# Substitutions in a nanobody against a MarR-type helix-turn-helix protein

The starting design is a nanobody (VHH) modelled against an HTH MarR-type domain-containing protein from Actinomycetes, with all three CDRs on the target.

Target sequence: MSHPRKNLDTLIHSPVRFSLMAALQNLEDVDFRFLAELLEVSDSTLSQSLTALSDAGLITIRKEPAGRRVRTWVGLTTEGKDAFARHLATLRAILDAGQETTPSAEPPERTTP

Starting nanobody: QVQLVETGGGLVQPGGSLRLSCAASGFTFSFALMGWARQVPGKGLEWVSRIINNVWAVYQDSVKGRFTISRDNAKSTVYLQMNSLKPEDTAVYYCAKLTRKKGGGLDLWGQGTQVTVSS

Predicted complex (target, then binder):
Amino acid sequence: MSHPRKNLDTLIHSPVRFSLMAALQNLEDVDFRFLAELLEVSDSTLSQSLTALSDAGLITIRKEPAGRRVRTWVGLTTEGKDAFARHLATLRAILDAGQETTPSAEPPERTTP
Amino acid sequence: QVQLVETGGGLVQPGGSLRLSCAASGFTFSFALMGWARQVPGKGLEWVSRIINNVWAVYQDSVKGRFTISRDNAKSTVYLQMNSLKPEDTAVYYCAKLTRKKGGGLDLWGQGTQVTVSS
Repeated sequence: MSHPRKNLDTLIHSPVRFSLMAALQNLEDVDFRFLAELLEVSDSTLSQSLTALSDAGLITIRKEPAGRRVRTWVGLTTEGKDAFARHLATLRAILDAGQETTPSAEPPERTTP
Repeated sequence: QVQLVETGGGLVQPGGSLRLSCAASGFTFSFALMGWARQVPGKGLEWVSRIINNVWAVYQDSVKGRFTISRDNAKSTVYLQMNSLKPEDTAVYYCAKLTRKKGGGLDLWGQGTQVTVSS
């Protein structure tokens, strides 16, 4: 018998990576600078998180010229959308188990008119 | 065709308030990162605020606590509430849709609306 927490995606289940995946839901590609500002993380922390998710095939990273600099664009892959949905379903399963009503040890008495 | 139309600019005294509106059409509004940028006289274009939903938005430091970006996806409209206005907020304000394009940068800007903060 396996506790539902064992189905959590350990790559997604971190504060920064979870927040990053949540922010990318239902969006066109967004740029690195927006994500760093939104998540309030350093460029190095964001870069490490993006690399980990990209290596697992959950996001796309595209680097494109913008004048003298390179602009980095980030979006979810189909696999990333599916993995995040499974992770949320696992979180819901854990919550639902914690909210189960404990049955009474004795049956309720019947009343008769 | 994608269109962004800004309204609500004008002349206001320091400390006053204005609310800018941007009506958007020609794309799936709820999927878009939307924002406001401004062209300060004699300076380049700078980001003011960007938003993906009514909870998650970012602001440049100089406007935090004074400006509030919001959006109404049902009306395809983004707003900028500007309070405690200062002379340095004087600029042409542009609504923007962030779009990845070969070569980088923003793909679409509106025509802009003038905000002037002066005694």

Every structure and binding outcome here comes from computation, not experiment. Numbering runs sequentially along each chain, without an antibody scheme.

CDR2 lays I52, W56 and V58 over a hydrophobic, mostly helical patch formed by target A22, A23, L27, F34 and L38. CDR1 meets the target loop around E28, while CDR3 reaches that loop's acidic residues and the strand residues E64 and W73. Each mutant is built on the running best, initially this design, and compared with it.

## R50N

R50N is predicted to bind far worse and is dropped. In CDR2, R50 forms salt bridges with target D31 and E37 and rests against F34, although it also lies near the positive target R71. Asparagine is shorter and neutral, and the mutant has no reliable modelled pose. Losing the charge pairs probably outweighs any relief from repulsion.

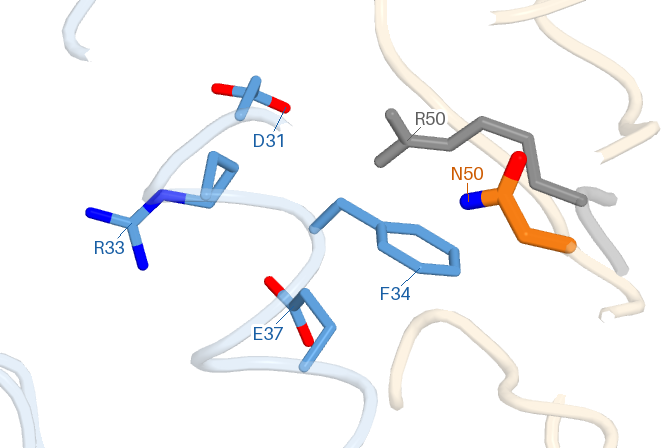
R50N near target D31, R33, F34 and E37, with the old side chain gray, the new one orange and target residues blue. Here and below, any dashes link polar atoms that lie close in one sampled model; the text counts only contacts that most of the models share.

## I52F and G103S

This pair is expected to reduce affinity sharply. I52 in CDR2 nestles among target A23, L27 and F34, whereas G103 in CDR3 only grazes target E64 and P65. A phenyl ring may be too bulky there, or serine may constrain the loop, but the mutant cannot be placed confidently and neither substitution is tested alone.

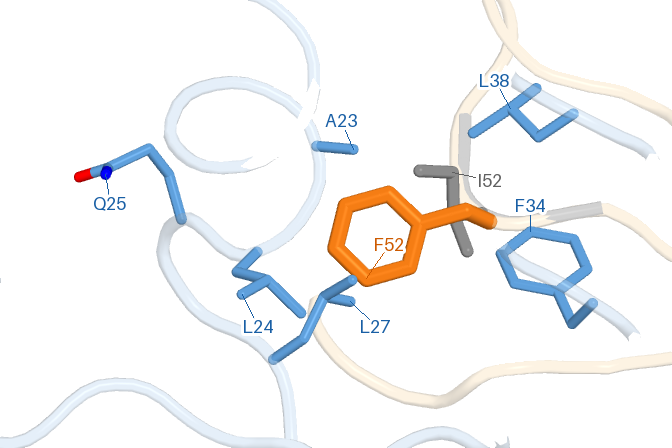
I52F overlaid on the earlier pose, near target A23, L27, F34 and L38.

## W56F and R100V

The W56F/R100V mutant is expected to be a much weaker binder. W56 in CDR2 covers target A22, A23 and L38. R100 in CDR3 pairs with target D29 and E64 and lies against W73. Shrinking the ring and removing the charge could loosen two separate parts of the interface, and no dependable pose remains.

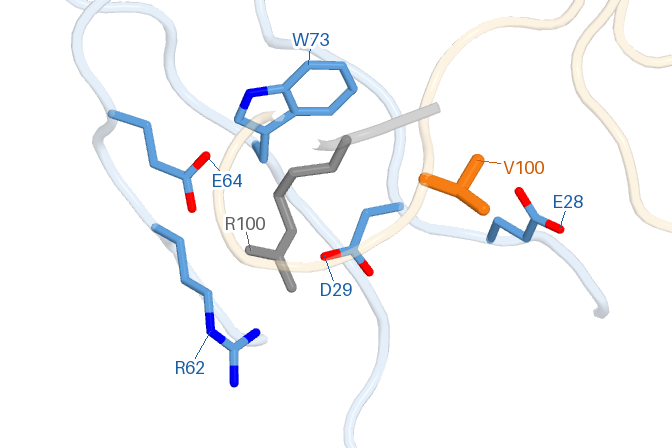
R100V overlaid on the earlier pose, near target D29, R62, E64 and W73.

## L98K

L98K is predicted to be very harmful. The CDR3 leucine makes a nonpolar contact with target W73, while the lysine mutant has no convincing placement. A charged amine may be costly to shield from water here, especially with target R71 in the neighbourhood.

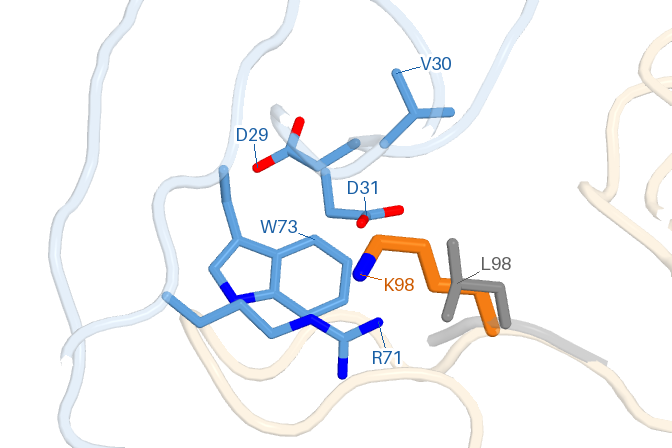
L98K overlaid on the earlier pose, near target D29, D31, R71 and W73.

## R100L

R100L is predicted to diminish binding greatly. Leucine could in principle still lean on target W73, but it cannot replace arginine's salt bridges to target D29 and E64. The pose becomes uncertain, suggesting that hydrophobic contact alone is insufficient here.

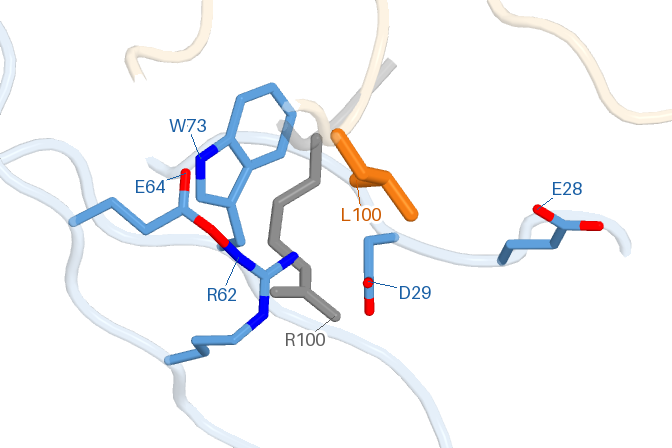
R100L beside target D29, R62, E64 and W73.

## W56F

On its own, W56F is predicted to bind far worse, so it can cause a large loss without R100V. Phenylalanine stays aromatic but offers less surface to target A22, A23 and L38. No trustworthy pose emerges, perhaps because it takes the broad indole to cover two small alanines and also reach the leucine.

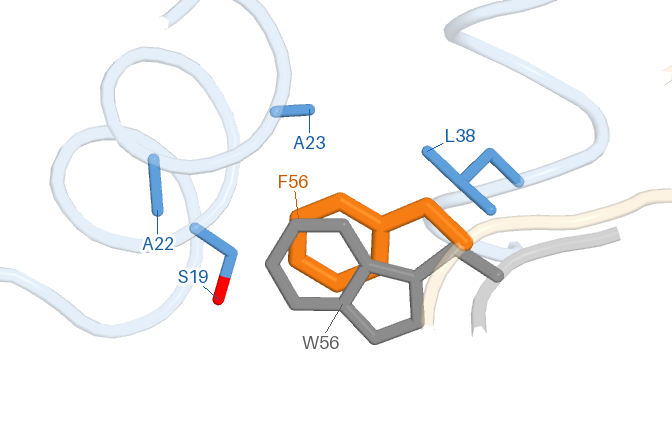
W56F beside target S19, A22, A23 and L38.

## F31Y and L33I

These CDR1 substitutions are expected to reduce affinity substantially. Binder F31 touches target N26 and shares a backbone hydrogen bond with E28, while binder L33 sits against target V30 and F34. Tyrosine adds a hydroxyl, and isoleucine moves a branch toward the backbone. Either could upset the fit, and the uncertain pose does not say which.

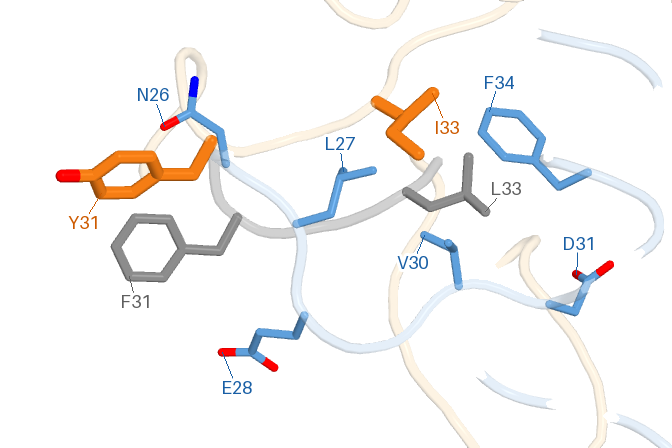
L33I and F31Y beside target N26, E28, V30 and F34.

## T99S

T99S is expected to make a much weaker binder. This CDR3 threonine only brushes target W73, yet removing its methyl group leaves the nanobody without a reliable placement. The contacts do not explain so large an effect.

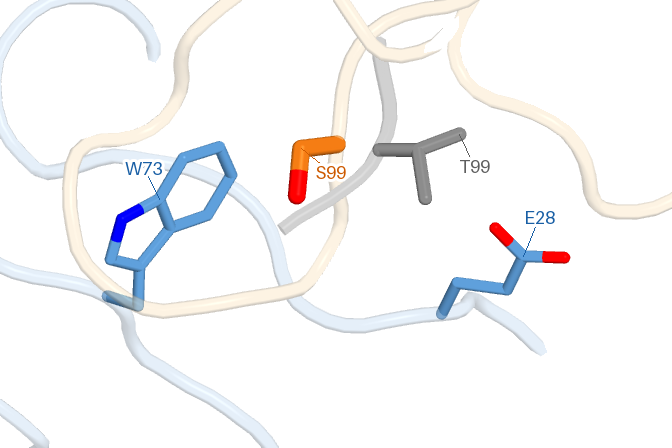
T99S overlaid on the earlier pose, near target E28 and W73.

## W56Y and K102H

Together, W56Y and K102H are predicted to be strongly harmful. Tyrosine brings a smaller ring and a polar hydroxyl to the nonpolar surface of target A22, A23 and L38, while K102 in CDR3 has only a marginal contact with target E64 to lose. The pose is unresolved, as with W56F, which casts suspicion on position 56 without clearing the histidine.

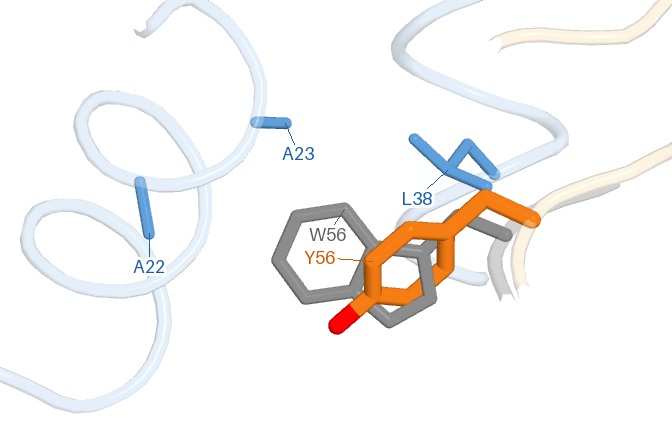
W56Y beside target A22, A23 and L38.

## W56R

With W56R, the nanobody is predicted to bind far worse. A flexible, charged side chain replaces the indole covering target A22, A23 and L38, and no credible pose results. Taken with the phenylalanine result, this suggests the site needs both breadth and hydrophobicity.

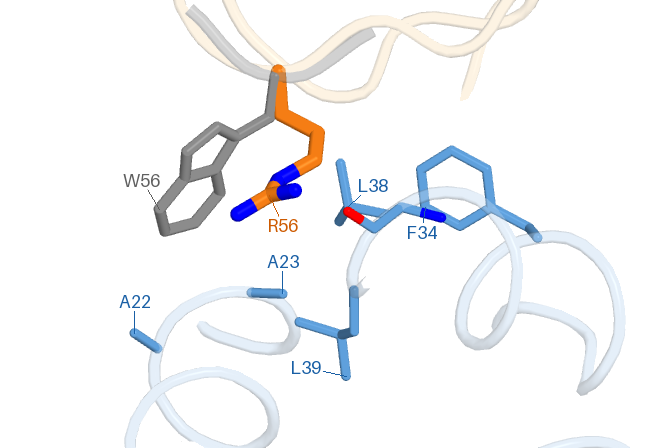
W56R overlaid on the earlier pose, near target A22, A23, F34 and L38.

## R100I and G104P

This CDR3 pair is predicted to diminish binding severely, so the starting design remains the running best. Isoleucine cannot form the salt bridges R100 makes to target D29 and E64. Proline restricts the backbone where G104 skims target E64 and P65. The mutant's placement is uncertain, and the lost charge fits the R100L result, though proline may contribute.

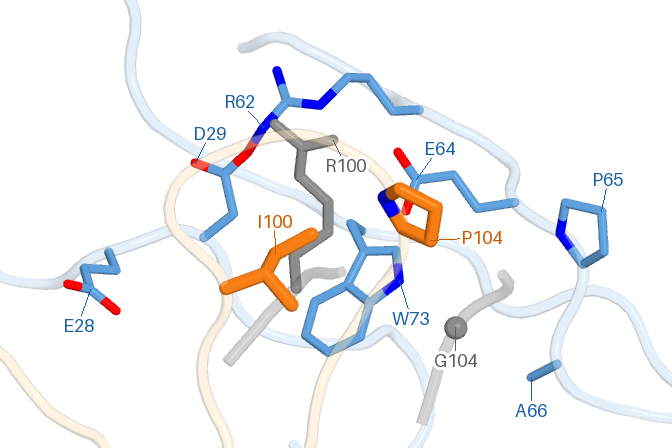
R100I and G104P beside target D29, E64, P65 and W73.

## R100K

R100K is predicted to bind better and becomes the running best. Lysine keeps the salt bridge to target E64 and the contact with W73, trades the D29 salt bridge for a backbone hydrogen bond, and no longer sits close to the positive target R62. Nearby, binder T99 gains a hydrogen bond to target E28, and both T99 and K101 settle against that residue. Keeping the charge while easing repulsion may explain the gain.

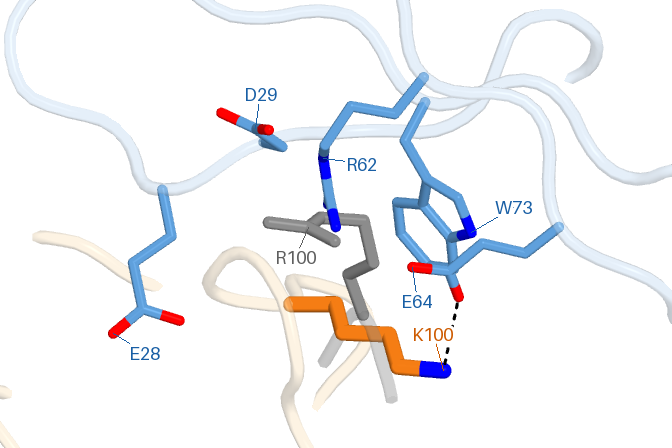
R100K beside target E28, D29, R62, E64 and W73.

## R50W and L98F

Adding R50W and L98F is expected to reduce affinity greatly. In the running best, R50 lies on target F34 and pairs with E37, while L98 makes only glancing contact with target D29 and W73. The aromatic replacements remove a charge and add bulk, leaving no dependable pose. The lost salt bridge is a plausible cause, as for R50N, but L98F is not tested separately.

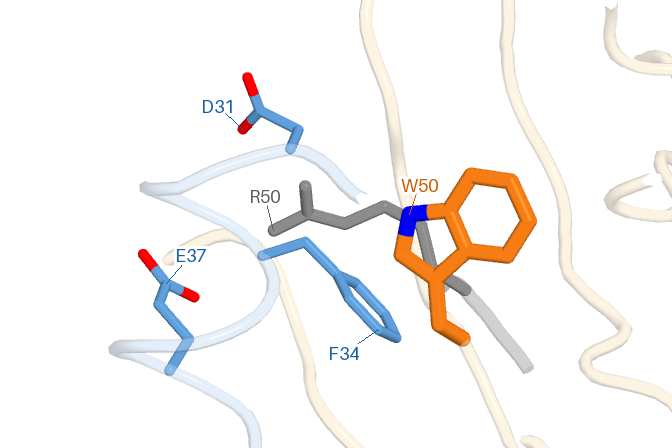
R50W beside target D31, F34 and E37.

## G104S

G104S is predicted to be very harmful and is not kept. Neither glycine nor serine holds a steady target contact here, but binder K100 loses its backbone hydrogen bond to target D29. The effect is probably indirect, since glycine permits loop conformations that serine disfavors.

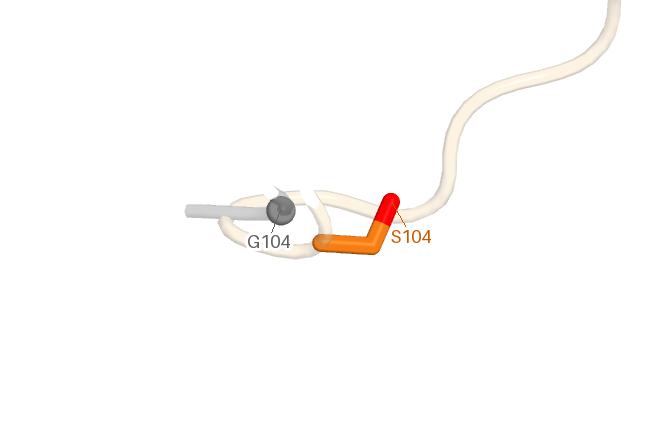
G104S, with no target residue close enough to be drawn.

## F31K and K100R

This combination is predicted to boost binding greatly and becomes the running best. Binder K31 retains the backbone hydrogen bond to target E28 and now leans on L27. The restored R100 pairs with target D29 and E64 and lies against W73 and R62, despite the latter's like charge. Binder G103 gains a hydrogen bond from its backbone to target E64, while T99 and K101 give up their hold on target E28.

This mutant differs from the start only by F31K, so that substitution accounts for the predicted gain over the start. Lysine may suit the acidic target loop better than phenalanine does, although it forms no salt bridge. Whether R100 beats K100 alongside K31 is untested.

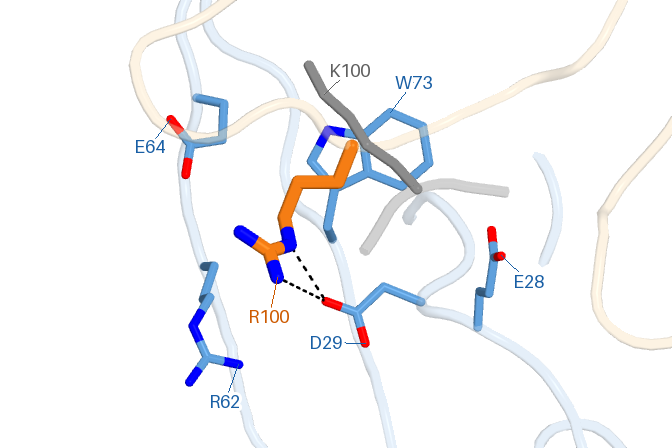
K100R beside target E28, D29, R62, E64 and W73.

## G104S on the K31 background

Here too, G104S is expected to give a much weaker binder. Glycine's light touch on target E64 and P65 disappears. Binder R100 swaps its salt bridge to target D29 for a backbone hydrogen bond and leaves R62, and binder K31 comes off target L27. Renewed contacts between binder T99 and target E28 apparently do not compensate. Both backgrounds point to a role for glycine in shaping CDR3.

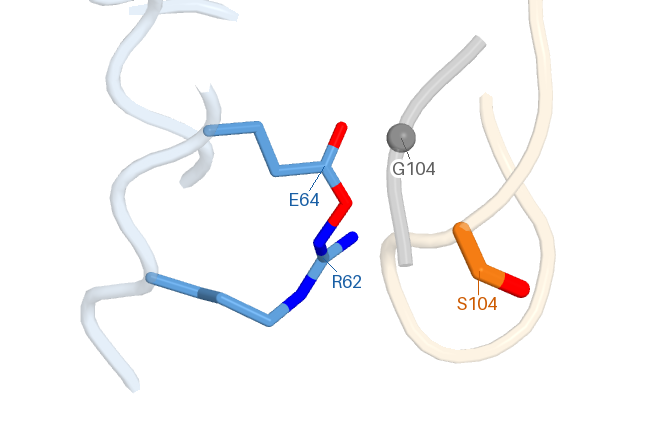
G104S near target R62 and E64, with the old binder overlaid on the new pose.

## D107H

D107H is predicted to bind far worse and is discarded. The CDR3 aspartate forms a salt bridge with target R71, whereas histidine merely grazes R71 and W73. Binder K31 also loses its contact with target L27. A mostly neutral ring is probably a poor substitute for a negative charge facing arginine.

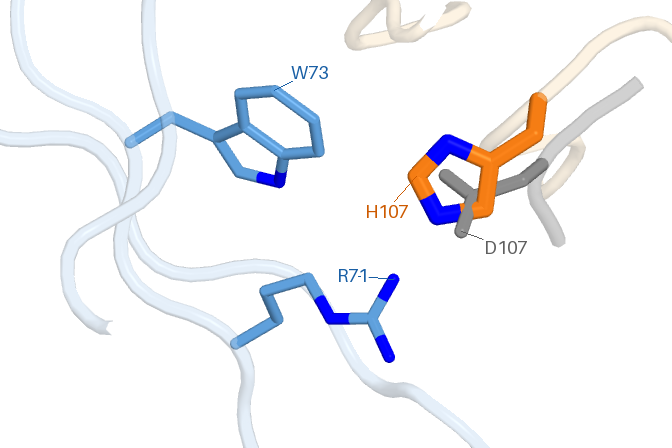
D107H beside target R71 and W73.

## V55G and T99S

V55G with T99S is expected to enhance affinity, and both join the running best. Position 55 in CDR2 has no persistent target contact before or after, and position 99 stays at the fringe of target E28 and W73. The changes appear elsewhere: binder N53 gains hydrogen bonds to the backbone of target Q25 and N26 and rests on L27. Meanwhile, binder K31 leaves target L27, and binder W56 leaves target A22.

Glycine may let CDR2 bend to bring N53 into place. T99S alone is predicted to be very harmful in the starting design, but the background differs here, so neither substitution can take sole credit.

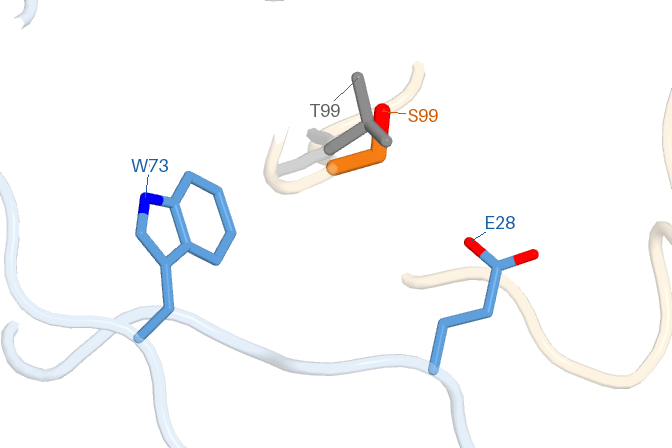
T99S beside target E28 and W73.

## N53H and V58H

These CDR2 histidines are predicted to diminish binding sharply and are not kept. N53 hydrogen-bonds to the backbone of target Q25 and N26, and V58 fits against target F34, E37 and L38. Larger rings could spoil the bonding geometry or crowd the helix, but the mutant has no reliable pose to distinguish these possibilities.

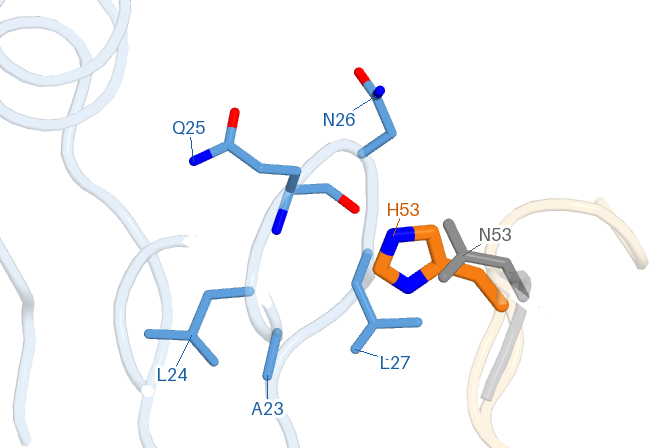
N53H overlaid on the earlier pose, near target Q25, N26 and L27.

## F31K, V55G and T99S together

The overall best design carries F31K, V55G and T99S, with arginine back at position 100. It has a confidently modelled interface and is predicted to bind far better than the start.

Final nanobody: QVQLVETGGGLVQPGGSLRLSCAASGFTFSKALMGWARQVPGKGLEWVSRIINNGWAVYQDSVKGRFTISRDNAKSTVYLQMNSLKPEDTAVYYCAKLSRKKGGGLDLWGQGTQVTVSS

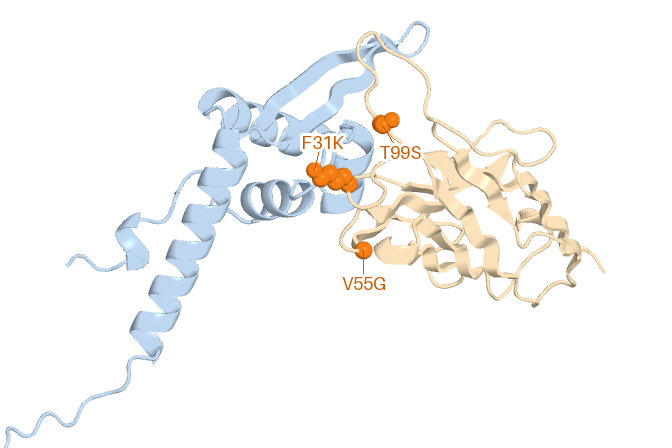
The whole final complex, with the target pale blue, the binder pale orange and side chains that differ from the start as orange spheres.

## What this target wants from a binder

The predictions favor hydrophobic cover for target A23, L27, V30, F34 and L38, supplied by binder L33, I52, W56 and V58. The evidence is clearest for tryptophan at 56, since the others change only in pairs.

Around that patch, they favor complementary charges: binder R50 with target E37, K97 with target E28, arginine or lysine at 100 with target E64, and D107 with target R71. Lysine is preferred to phenylalanine at binder position 31. Hydrogen bonds involving backbone atoms complete the modelled interface, linking binder K31 and N53 to the target's Q25–E28 loop, and binder G103 and G105 to target E64 and P65.

The predictions argue against neutralizing binder positions 50, 100 or 107, putting a smaller or charged side chain at 56, placing lysine at 98, or replacing G104, which appears to matter despite scarcely touching the target.